# Shaping an Antibody Surface for 4,4'-Diapophytoene Synthase

The target is 4,4'-diapophytoene synthase from *Staphylococcus*, an enzyme in the pathway to the bacterium's golden carotenoid pigment. The site considered here sets a mixed chemical problem. Its helices present the lysines Lys32 and Lys35 close to the acidic Glu5, with greasy Leu4 and Leu31 nearby and a polar stretch running through Asn92, Asn95 and Thr96. A loop adds another acid, Asp75, beside Tyr76. A binder must therefore match charge, polarity and greasy surface within a small area.

The binder is an antibody Fv, with a heavy chain (HC) and a light chain (LC), each numbered sequentially from its first residue. Every structure and every binding outcome below is a computer prediction; nothing was measured.

Target sequence: MNQLERDYNHCHNIMKEHSKTFSYAFDFLDLKRKKAIWAIYAVCRIIDDSIDKYKDLEQLNGIARDLDVIYSDCDYIQAYQSDAAIMNALSNTLNTYSIPKKPFESLIQYVKEDLVLKEMKN

Starting design, HC and LC: VH: DVQLQESGPGLVKPSQSLSLTCSVTGYSITSGYPSSWIRQFPGNKLEWMGYIDYKGKKLFNPSLKSRFSITRDTSKNQFFLKLNSVTTEDTATYYCTRLSRRLSALDFWGQGTSVTVSS VL: DIQLTQTTSSLSASLGDRVTISCRASQDVNLYLNWYQQKPDGTVKLLIYYDDLLYSGVPSRFTASGSGRDYSLAISNLEQEDIATYFCQQNYDDPQTFGGGTKLEIK

Predicted complex (target, then binder):
């Protein structure tokens, strides 16, 4: 099986494991749109998981750096600091759709601020 | 500038081994692009022979059984084909190619080198 | 192995024409279908990848479409430089496989 197809299946599994109802909402879309949604969801999910799994700011910074690489039109994928399958799938999705980077950046910033607030309460 | 270039002998005798070199410039063969061999038979049929990925993992066409191998020299930025026990049916033009994972396609090809297997 | 069938092996057309080249897979390839151009000198170049996406530097008169098992390449406003053999290729499952090619000639 093609590596990119395995990467998209990884994204799809992340979405199914966290919301079967949400996953079913997109089943009627064409295949390219479904795959794009799987990749976008998976990126958002690993950003959100940084709050829930006691991971430090290094994981968030790794995701941010990988997004910078993908949005720079760089074809190199060798040194991802986060989930390579998710990042490969998103990189392919960007060949088809103009998905803005800023919503991902805003979510990362929100999660970083939440982590700082939790540390201050301690 | 990305460039792949095949080199090797154009004539090989039956039962011998075929060895070809692909010399790569413009990117590193360890930089996330699997390195592939494709051959084209007389009559235009193309056959994917296999690849070696950037980590050194290999995958070969089952049709070649154990006769085919790919190796590389990362210090010279080269990868190699070896095909054992050749017959006249291995007469073809051999191409080295690069697989782009982001495109899921062979985005750069060498010029091709003609190999004839004949007595 | 996934077989790709290009039923037209040779096609003759005039400058300025529009032609369509078909490729049918023996099973679904989930959009992992690419198109390559091989010039008479043997040079091979990627034209279309992932069903219908135009590779960088390829003229917009090349278009493609497909789904499941059925894919096509269209060339509009044919030019002399389009004399070539066109191959589809699937990269959904190993081994990767190619269609038999369609040779395009200009009358």
């Amino acid at each position: 099986m093609n590596q990119l197809e395995r990467d998209y299946n990884h994204c799809h599994n992340i979405m199914k494991e966290h919301s079967k109802t949400f996953s079913y909402a997109f089943d009627f879309l064409d295949l390219k749109r479904k795959k794009a949604i799987w990749a976008i969801y998976a990126v958002c999910r690993i950003i959100d998981d940084s709050i829930d799994k006691y991971k430090d700011l290094e994981q968030l910074n790794g995701i941010a750096r990988d997004l910078d690489v993908i949005y720079s039109d760089c074809d190199y994928i060798q040194a991802y600091q986060s989930d390579a399958a998710i990042m490969n799938a998103l990189s392919n999705t960007l060949n088809t759709y103009s998905i803005p980077k800023k919503p991902f950046e805003s979510l990362i910033q929100y999660v970083k601020e939440d982590l700082v607030l939790k540390e201050m309460k301690n | 500038d990305v460039q792949l270039q095949e080199s090797g002998p154009g004539l090989v005798k039956p039962s011998q081994s075929l060895s070809l070199t692909c010399s790569v410039t413009g990117y590193s063969i360890t930089s996330g692009y699997p390195s592939s061999w494709i051959r084209q038979f007389p009559g235009n049929k193309l056959e994917w022979m296999g690849y070696i990925d950037y980590k050194g993992k290999k995958l070969f066409n089952p049709s070649l059984k154990s006769r085919f191998s790919i190796t590389r020299d990362t210090s010279k930025n080269q990868f190699f084909l070896k095909l054992n026990s050749v017959t006249t049916e291995d007469t073809a033009t051999y191409y080295c190619t690069r697989l782009s994972r982001r495109l899921s396609a062979l985005d750069f090809w060498g010029q091709g080198t003609s190999v004839t297997v004949s007595s | 192995d996934i077989q790709l069938t290009q039923t037209t092996s040779s096609l003759s057309a005039s400058l300025g024409d529009r032609v369509t080249i078909s490729c049918r897979a023996s099973q679904d390839v989930n959009l992992y279908l690419n198109w390559y151009q091989q010039k008479p000198d043997g040079t091979v170049k990627l034209l279309i990848y992932y069903d219908d996406l135009l590779y960088s530097g390829v003229p917009s008169r090349f278009t493609a479409s497909g789904s499941g098992r059925d894919y096509s390449l269209a060339i509009s406003n044919l030019e002399q430089e389009d004399i070539a053999t066109y191959f589809c290729q699937q990269n959904y499952d190993d081994p990767q496989t190619f269609g038999g090619g369609t040779k395009l000639e200009i009358k």

In the starting design, HC Arg102 forms a salt bridge with target Asp75, LC Asp52 does the same with target Lys32, and LC Tyr32 packs against target Asn2, Leu4 and Glu5. This is the first working design, and each change is judged against the working design of the moment.

## 1. LC p.Leu53Asn

The change is LC p.Leu53Asn, in the CDR-L2 loop. Judged against the working design, the variant's predicted hold on the target is firmer. Leu53 packs on target Asn95; Asn53 instead hydrogen-bonds to target Lys32 and Thr96. A small polar amide probably suits these polar neighbours better than a greasy side chain does. Elsewhere, a salt bridge from HC Arg101 to target Asp7 disappears. Asn53 is carried forward.

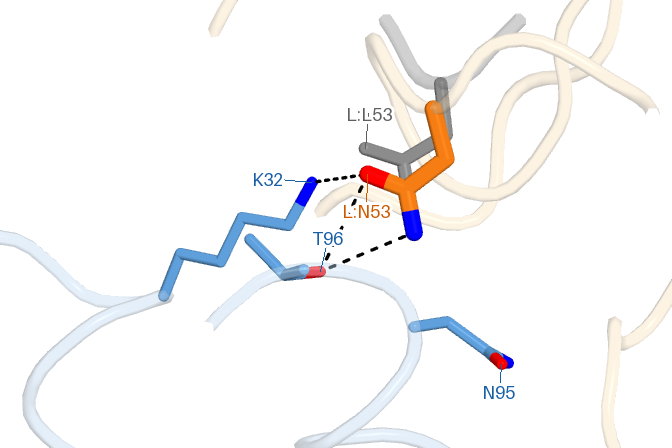
LC p.Leu53Asn, with the old side chain in gray, the new one in orange and target residues Lys32, Asn95 and Thr96 in blue. These views use one predicted model apiece and draw its polar contacts as dashes; the discussion ignores those that don't recur across predictions.

## 2. HC p.Tyr33Trp

This design changes one CDR-H1 residue, HC p.Tyr33Trp. The variant's grip on the target is predicted to be no tighter or looser than before. Tyr33 packs on target Asp75, whereas Trp33 packs on the neighbouring Tyr76. One aromatic contact seems to stand in for another. The working design keeps Tyr33.

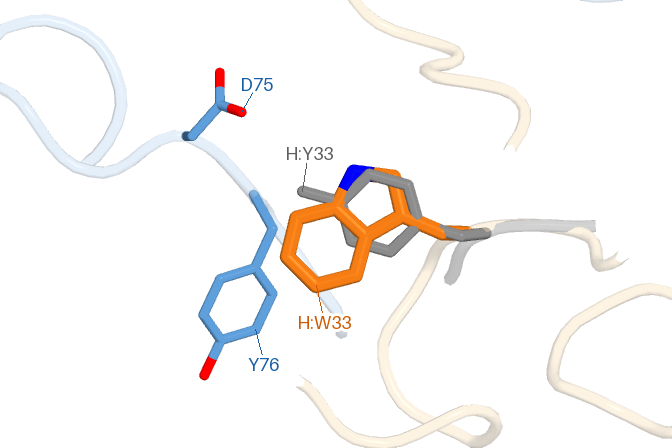
HC p.Tyr33Trp beside target residues Asp75 and Tyr76.

## 3. HC p.Tyr33Phe

The same position now receives HC p.Tyr33Phe, which removes the tyrosine's hydroxyl. The predicted consequence is preserved binding. Phe33 packs on target Asp75 and also on Tyr76. The ring, which all three residues tried here share, may matter more than the hydroxyl. The working design is unchanged.

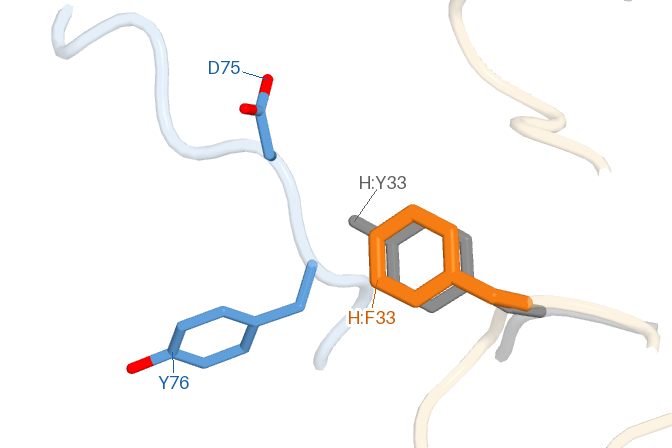
HC p.Tyr33Phe beside target residues Asp75 and Tyr76.

## 4. LC p.Asn91Met

Here the change is LC p.Asn91Met, in CDR-L3. Affinity for the target, relative to the working design, is predicted to stay level. Residue 91 hydrogen-bonds to target Asn2 through its own backbone, and it does so as either Asn or Met. That may be why the side chain can be exchanged, even though a backbone hydrogen bond from HC Arg102 to target Asn92 is lost. Asn91 stays.

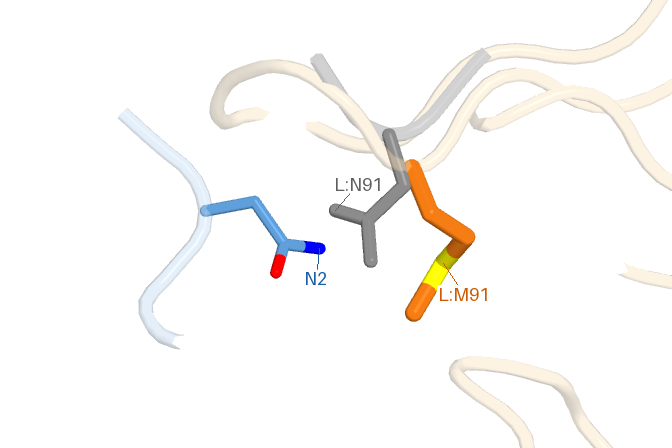
LC p.Asn91Met beside target residue Asn2.

## 5. LC p.Tyr50Leu with LC p.Asp93Phe

Two light-chain changes are made together: p.Tyr50Leu in CDR-L2 and p.Asp93Phe in CDR-L3. The double mutant is classed, by prediction, as affinity-reducing. Tyr50 packs on target Lys32 and Asn92, and its backbone hydrogen-bonds to Lys32; Leu50 makes only slight contact with these residues and Leu4. Asp93 lightly touches target Met1, and Phe93 finds no lasting partner. Contacts from LC Asn30 and Leu31 to the target are lost too. Leucine's smaller, non-aromatic side chain may cover the lysine less well, but the pair does not show which change does the harm. Neither is kept.

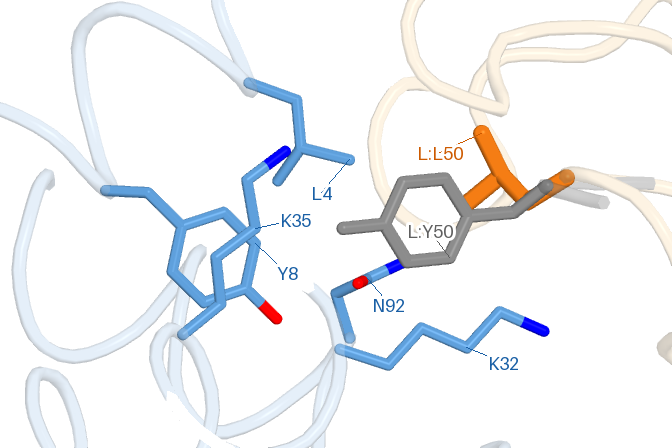
LC p.Tyr50Leu beside target residues Leu4, Tyr8, Lys32, Lys35 and Asn92.

## 6. LC p.Asn53Met

This design returns to CDR-L2 with LC p.Asn53Met. Judged against the working design, its predicted hold on the target is looser. Asn53 hydrogen-bonds to target Lys32 and Thr96; Met53 packs on Asn95 and Thr96 without those hydrogen bonds. As with the original leucine, a greasy side chain probably satisfies this polar patch less well. Asn53 remains in the working design.

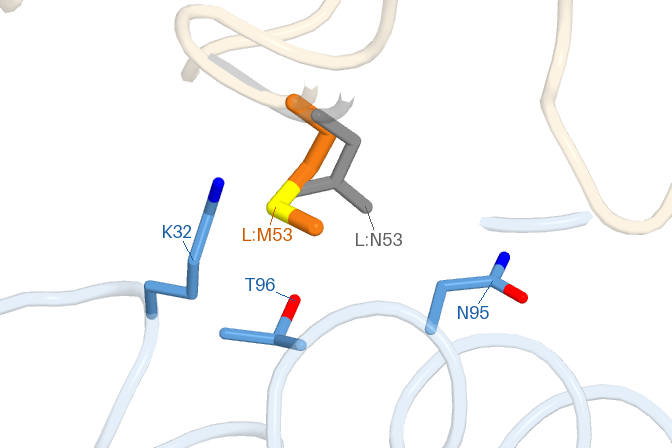
LC p.Asn53Met beside target residues Lys32, Asn95 and Thr96.

## 7. HC p.Arg102Lys with LC p.Leu31Phe

One change falls in each chain: HC p.Arg102Lys in CDR-H3 and LC p.Leu31Phe in CDR-L1. The double mutant's grip on the target is predicted to be neither tighter nor looser than before. The Arg102 side chain hydrogen-bonds to target Ser91 and to the backbone of Cys74, while its backbone bonds to Asn92 and Asn95. Lys102 keeps only the backbone bond to Asn95. Phe31 packs on target Leu31 and Lys32, just as LC Leu31 does. New contacts to target lysines, including a salt bridge from LC Asp51 to Lys32, may offset the losses, though the pair cannot separate the two effects. Both original residues stay.

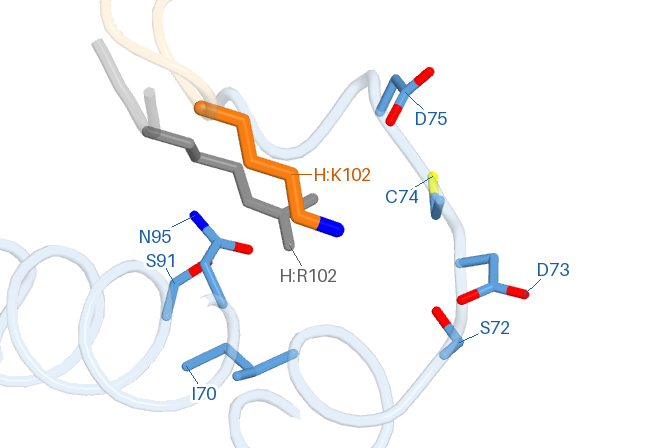
HC p.Arg102Lys beside target residues Ile70, Ser72, Asp73, Cys74, Asp75, Ser91 and Asn95.

## 8. HC p.Leu99Glu with HC p.Leu103Glu

Two CDR-H3 leucines become acidic: HC p.Leu99Glu and HC p.Leu103Glu. The predicted consequence is preserved binding. Residue 99 has no steady contact with the target before or after, and residue 103 only brushes target Asn95 in both versions. With so little contact at stake, even added negative charge may count for little. The working design keeps both leucines.

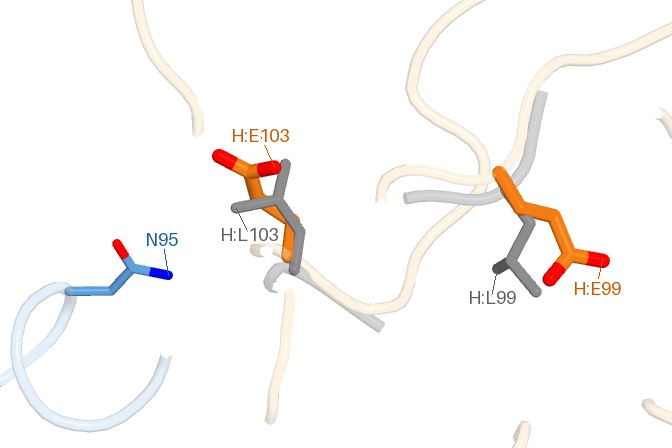
HC p.Leu103Glu and HC p.Leu99Glu near target residue Asn95.

## 9. HC p.Leu103Ile

A milder change follows at the same CDR-H3 position, HC p.Leu103Ile. Predicted affinity stays level with that of the working design. Ile103 grazes target Asn92 and Asn95, where Leu103 grazes only Asn95. The two side chains are equal in size and similarly greasy, which fits the small difference. LC Asn30 also gains a hydrogen bond to target Glu5, with no predicted benefit overall. Leu103 stays.

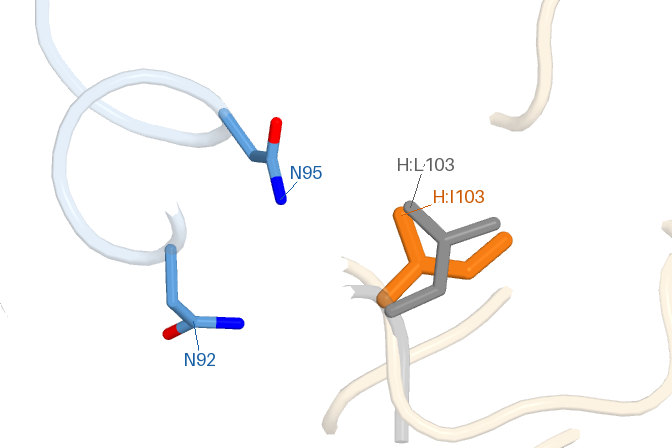
HC p.Leu103Ile beside target residues Asn92 and Asn95.

## 10. LC p.Tyr49Asn

This change, LC p.Tyr49Asn, lies in the light-chain framework, just before CDR-L2. By prediction, the variant is classed as affinity-enhancing. Tyr49 packs on target Asn95; Asn49 hydrogen-bonds to it. An amide facing another amide is a plausible polar match. Around it, HC Leu103 now packs on Asn95 and LC Asn53 on Thr96, while HC Ser104 loses its hydrogen bond to Asn2. Asn49 joins Asn53 in the working design.

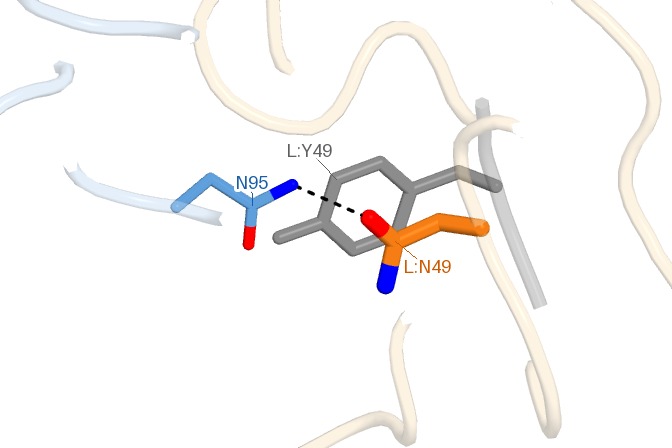
LC p.Tyr49Asn beside target residue Asn95.

## 11. HC p.Arg101Gly

In CDR-H3, HC p.Arg101Gly removes a long, charged side chain. Judged against the working design, the predicted hold on the target is neither firmer nor looser. Arg101 makes only glancing contact with target Leu4, Asp75, Asn88 and Asn92, and Gly101 still grazes Leu4 and Asn92. There is probably little to lose here, although a nearby hydrogen bond from HC Ser100 to Asp75 also goes. Arg101 is retained.

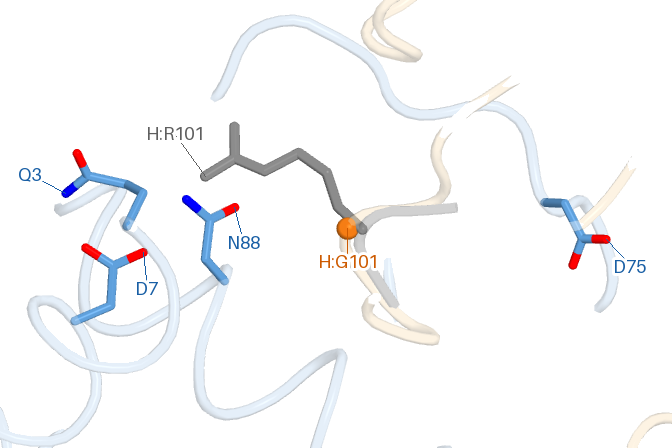
HC p.Arg101Gly near target residues Gln3, Asp7, Asp75 and Asn88.

## 12. LC p.Tyr32Gln

The change is LC p.Tyr32Gln, in CDR-L1. The variant's predicted grip on the target is no tighter or looser than before. Tyr32 packs on target Asn2, Leu4 and Glu5 and hydrogen-bonds to Glu5. Gln32 gives up the packing but hydrogen-bonds to both Asn2 and Glu5. Its polar amide may compensate for the lost aromatic surface, helped by new contacts from LC Tyr50 to Lys35 and LC Tyr92 to Met1. Tyr32 stays.

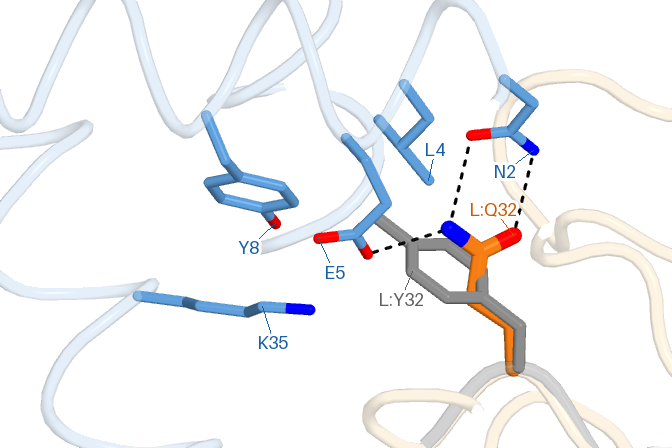
LC p.Tyr32Gln beside target residues Asn2, Leu4, Glu5, Tyr8 and Lys35.

## 13. HC p.Ser31Val with LC p.Asn30Met

This design pairs HC p.Ser31Val in CDR-H1 with LC p.Asn30Met in CDR-L1. The predicted consequence is preserved binding. Val31 packs on target Tyr76 as Ser31 does. Met30 keeps the backbone hydrogen bond to target Lys35 and adds packing on Leu31. The added greasy contact brings no predicted gain, and the contacts do not explain why. The working design stands.

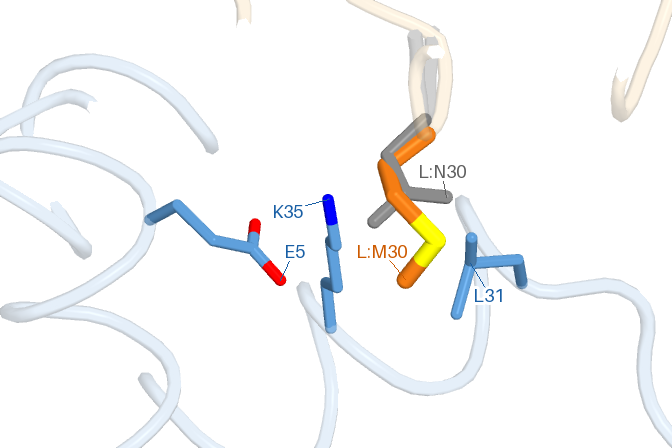
LC p.Asn30Met beside target residues Glu5, Leu31 and Lys35.

## 14. LC p.Asn30Arg with LC p.Tyr32Trp

Two CDR-L1 changes are combined: LC p.Asn30Arg and LC p.Tyr32Trp. Affinity for the target, relative to the working design, is predicted to rise. Arg30 forms a salt bridge with target Glu5 and packs on Glu5 and Leu31, keeping its backbone bond to Lys35 despite the like charge there. Trp32 packs on Asn2, Leu4 and Glu5, as Tyr32 does, and also reaches Tyr8 and Asn92. Opposite charge and a larger aromatic surface are likely contributors, but their shares cannot be separated. The hydrogen bond from LC Asn49 to Asn95 is lost. Both changes are carried forward.

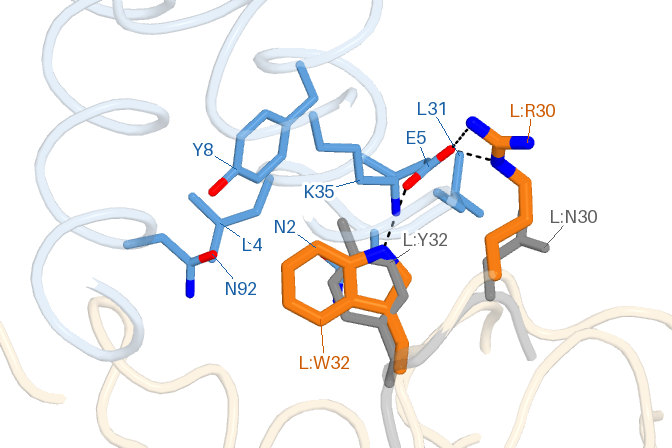
LC p.Tyr32Trp and LC p.Asn30Arg beside target residues Asn2, Leu4, Glu5, Tyr8, Leu31, Lys35 and Asn92.

## The final design

The best design overall carries LC p.Leu53Asn, p.Tyr49Asn, p.Asn30Arg and p.Tyr32Trp, and its predicted binding is far better than that of the starting design.

Final design, HC and LC: VH: DVQLQESGPGLVKPSQSLSLTCSVTGYSITSGYPSSWIRQFPGNKLEWMGYIDYKGKKLFNPSLKSRFSITRDTSKNQFFLKLNSVTTEDTATYYCTRLSRRLSALDFWGQGTSVTVSS VL: DIQLTQTTSSLSASLGDRVTISCRASQDVRLWLNWYQQKPDGTVKLLINYDDNLYSGVPSRFTASGSGRDYSLAISNLEQEDIATYFCQQNYDDPQTFGGGTKLEIK

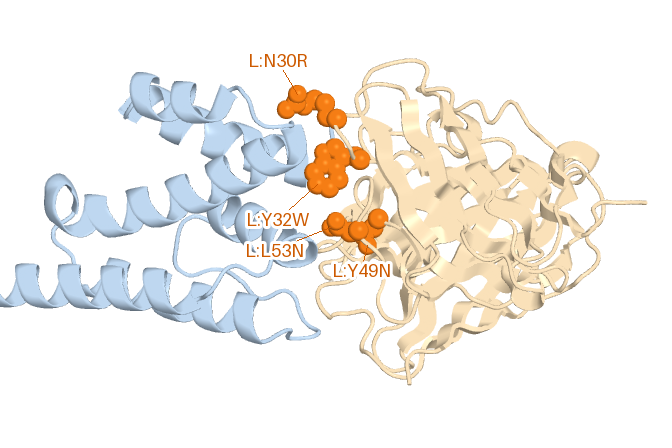
The whole final complex, with the target in pale blue, the binder in pale orange and the side chains that differ from the start as orange spheres.

## What this target wants from a binder

The predictions favor a light chain that answers each patch of the site in kind. At LC 53, beside target Lys32 and Thr96, they favor a small polar asparagine over leucine or methionine. At LC 49 they favor asparagine over tyrosine, although its hydrogen bond to Asn95 does not persist in the final model. In CDR-L1, arginine at 30 with tryptophan at 32 suits acidic Glu5 and its greasy surroundings, as a pair; glutamine at 32 merely holds level, as does methionine at 30 when tested alongside a heavy-chain change.

LC Tyr50 and Asp52 both engage target Lys32. Replacing Tyr50 with leucine is best avoided, at least together with phenylalanine at LC 93. LC 91 works through its backbone, so its side chain appears flexible.

In the heavy chain, an aromatic residue at 33 serves well against Asp75 and Tyr76, whichever of the three is used. Arg102 makes many contacts, yet lysine there holds level in the one pairing tried. Positions 99, 101 and 103 tolerate the changes tested, so they offer room for adjustment more than a source of predicted affinity.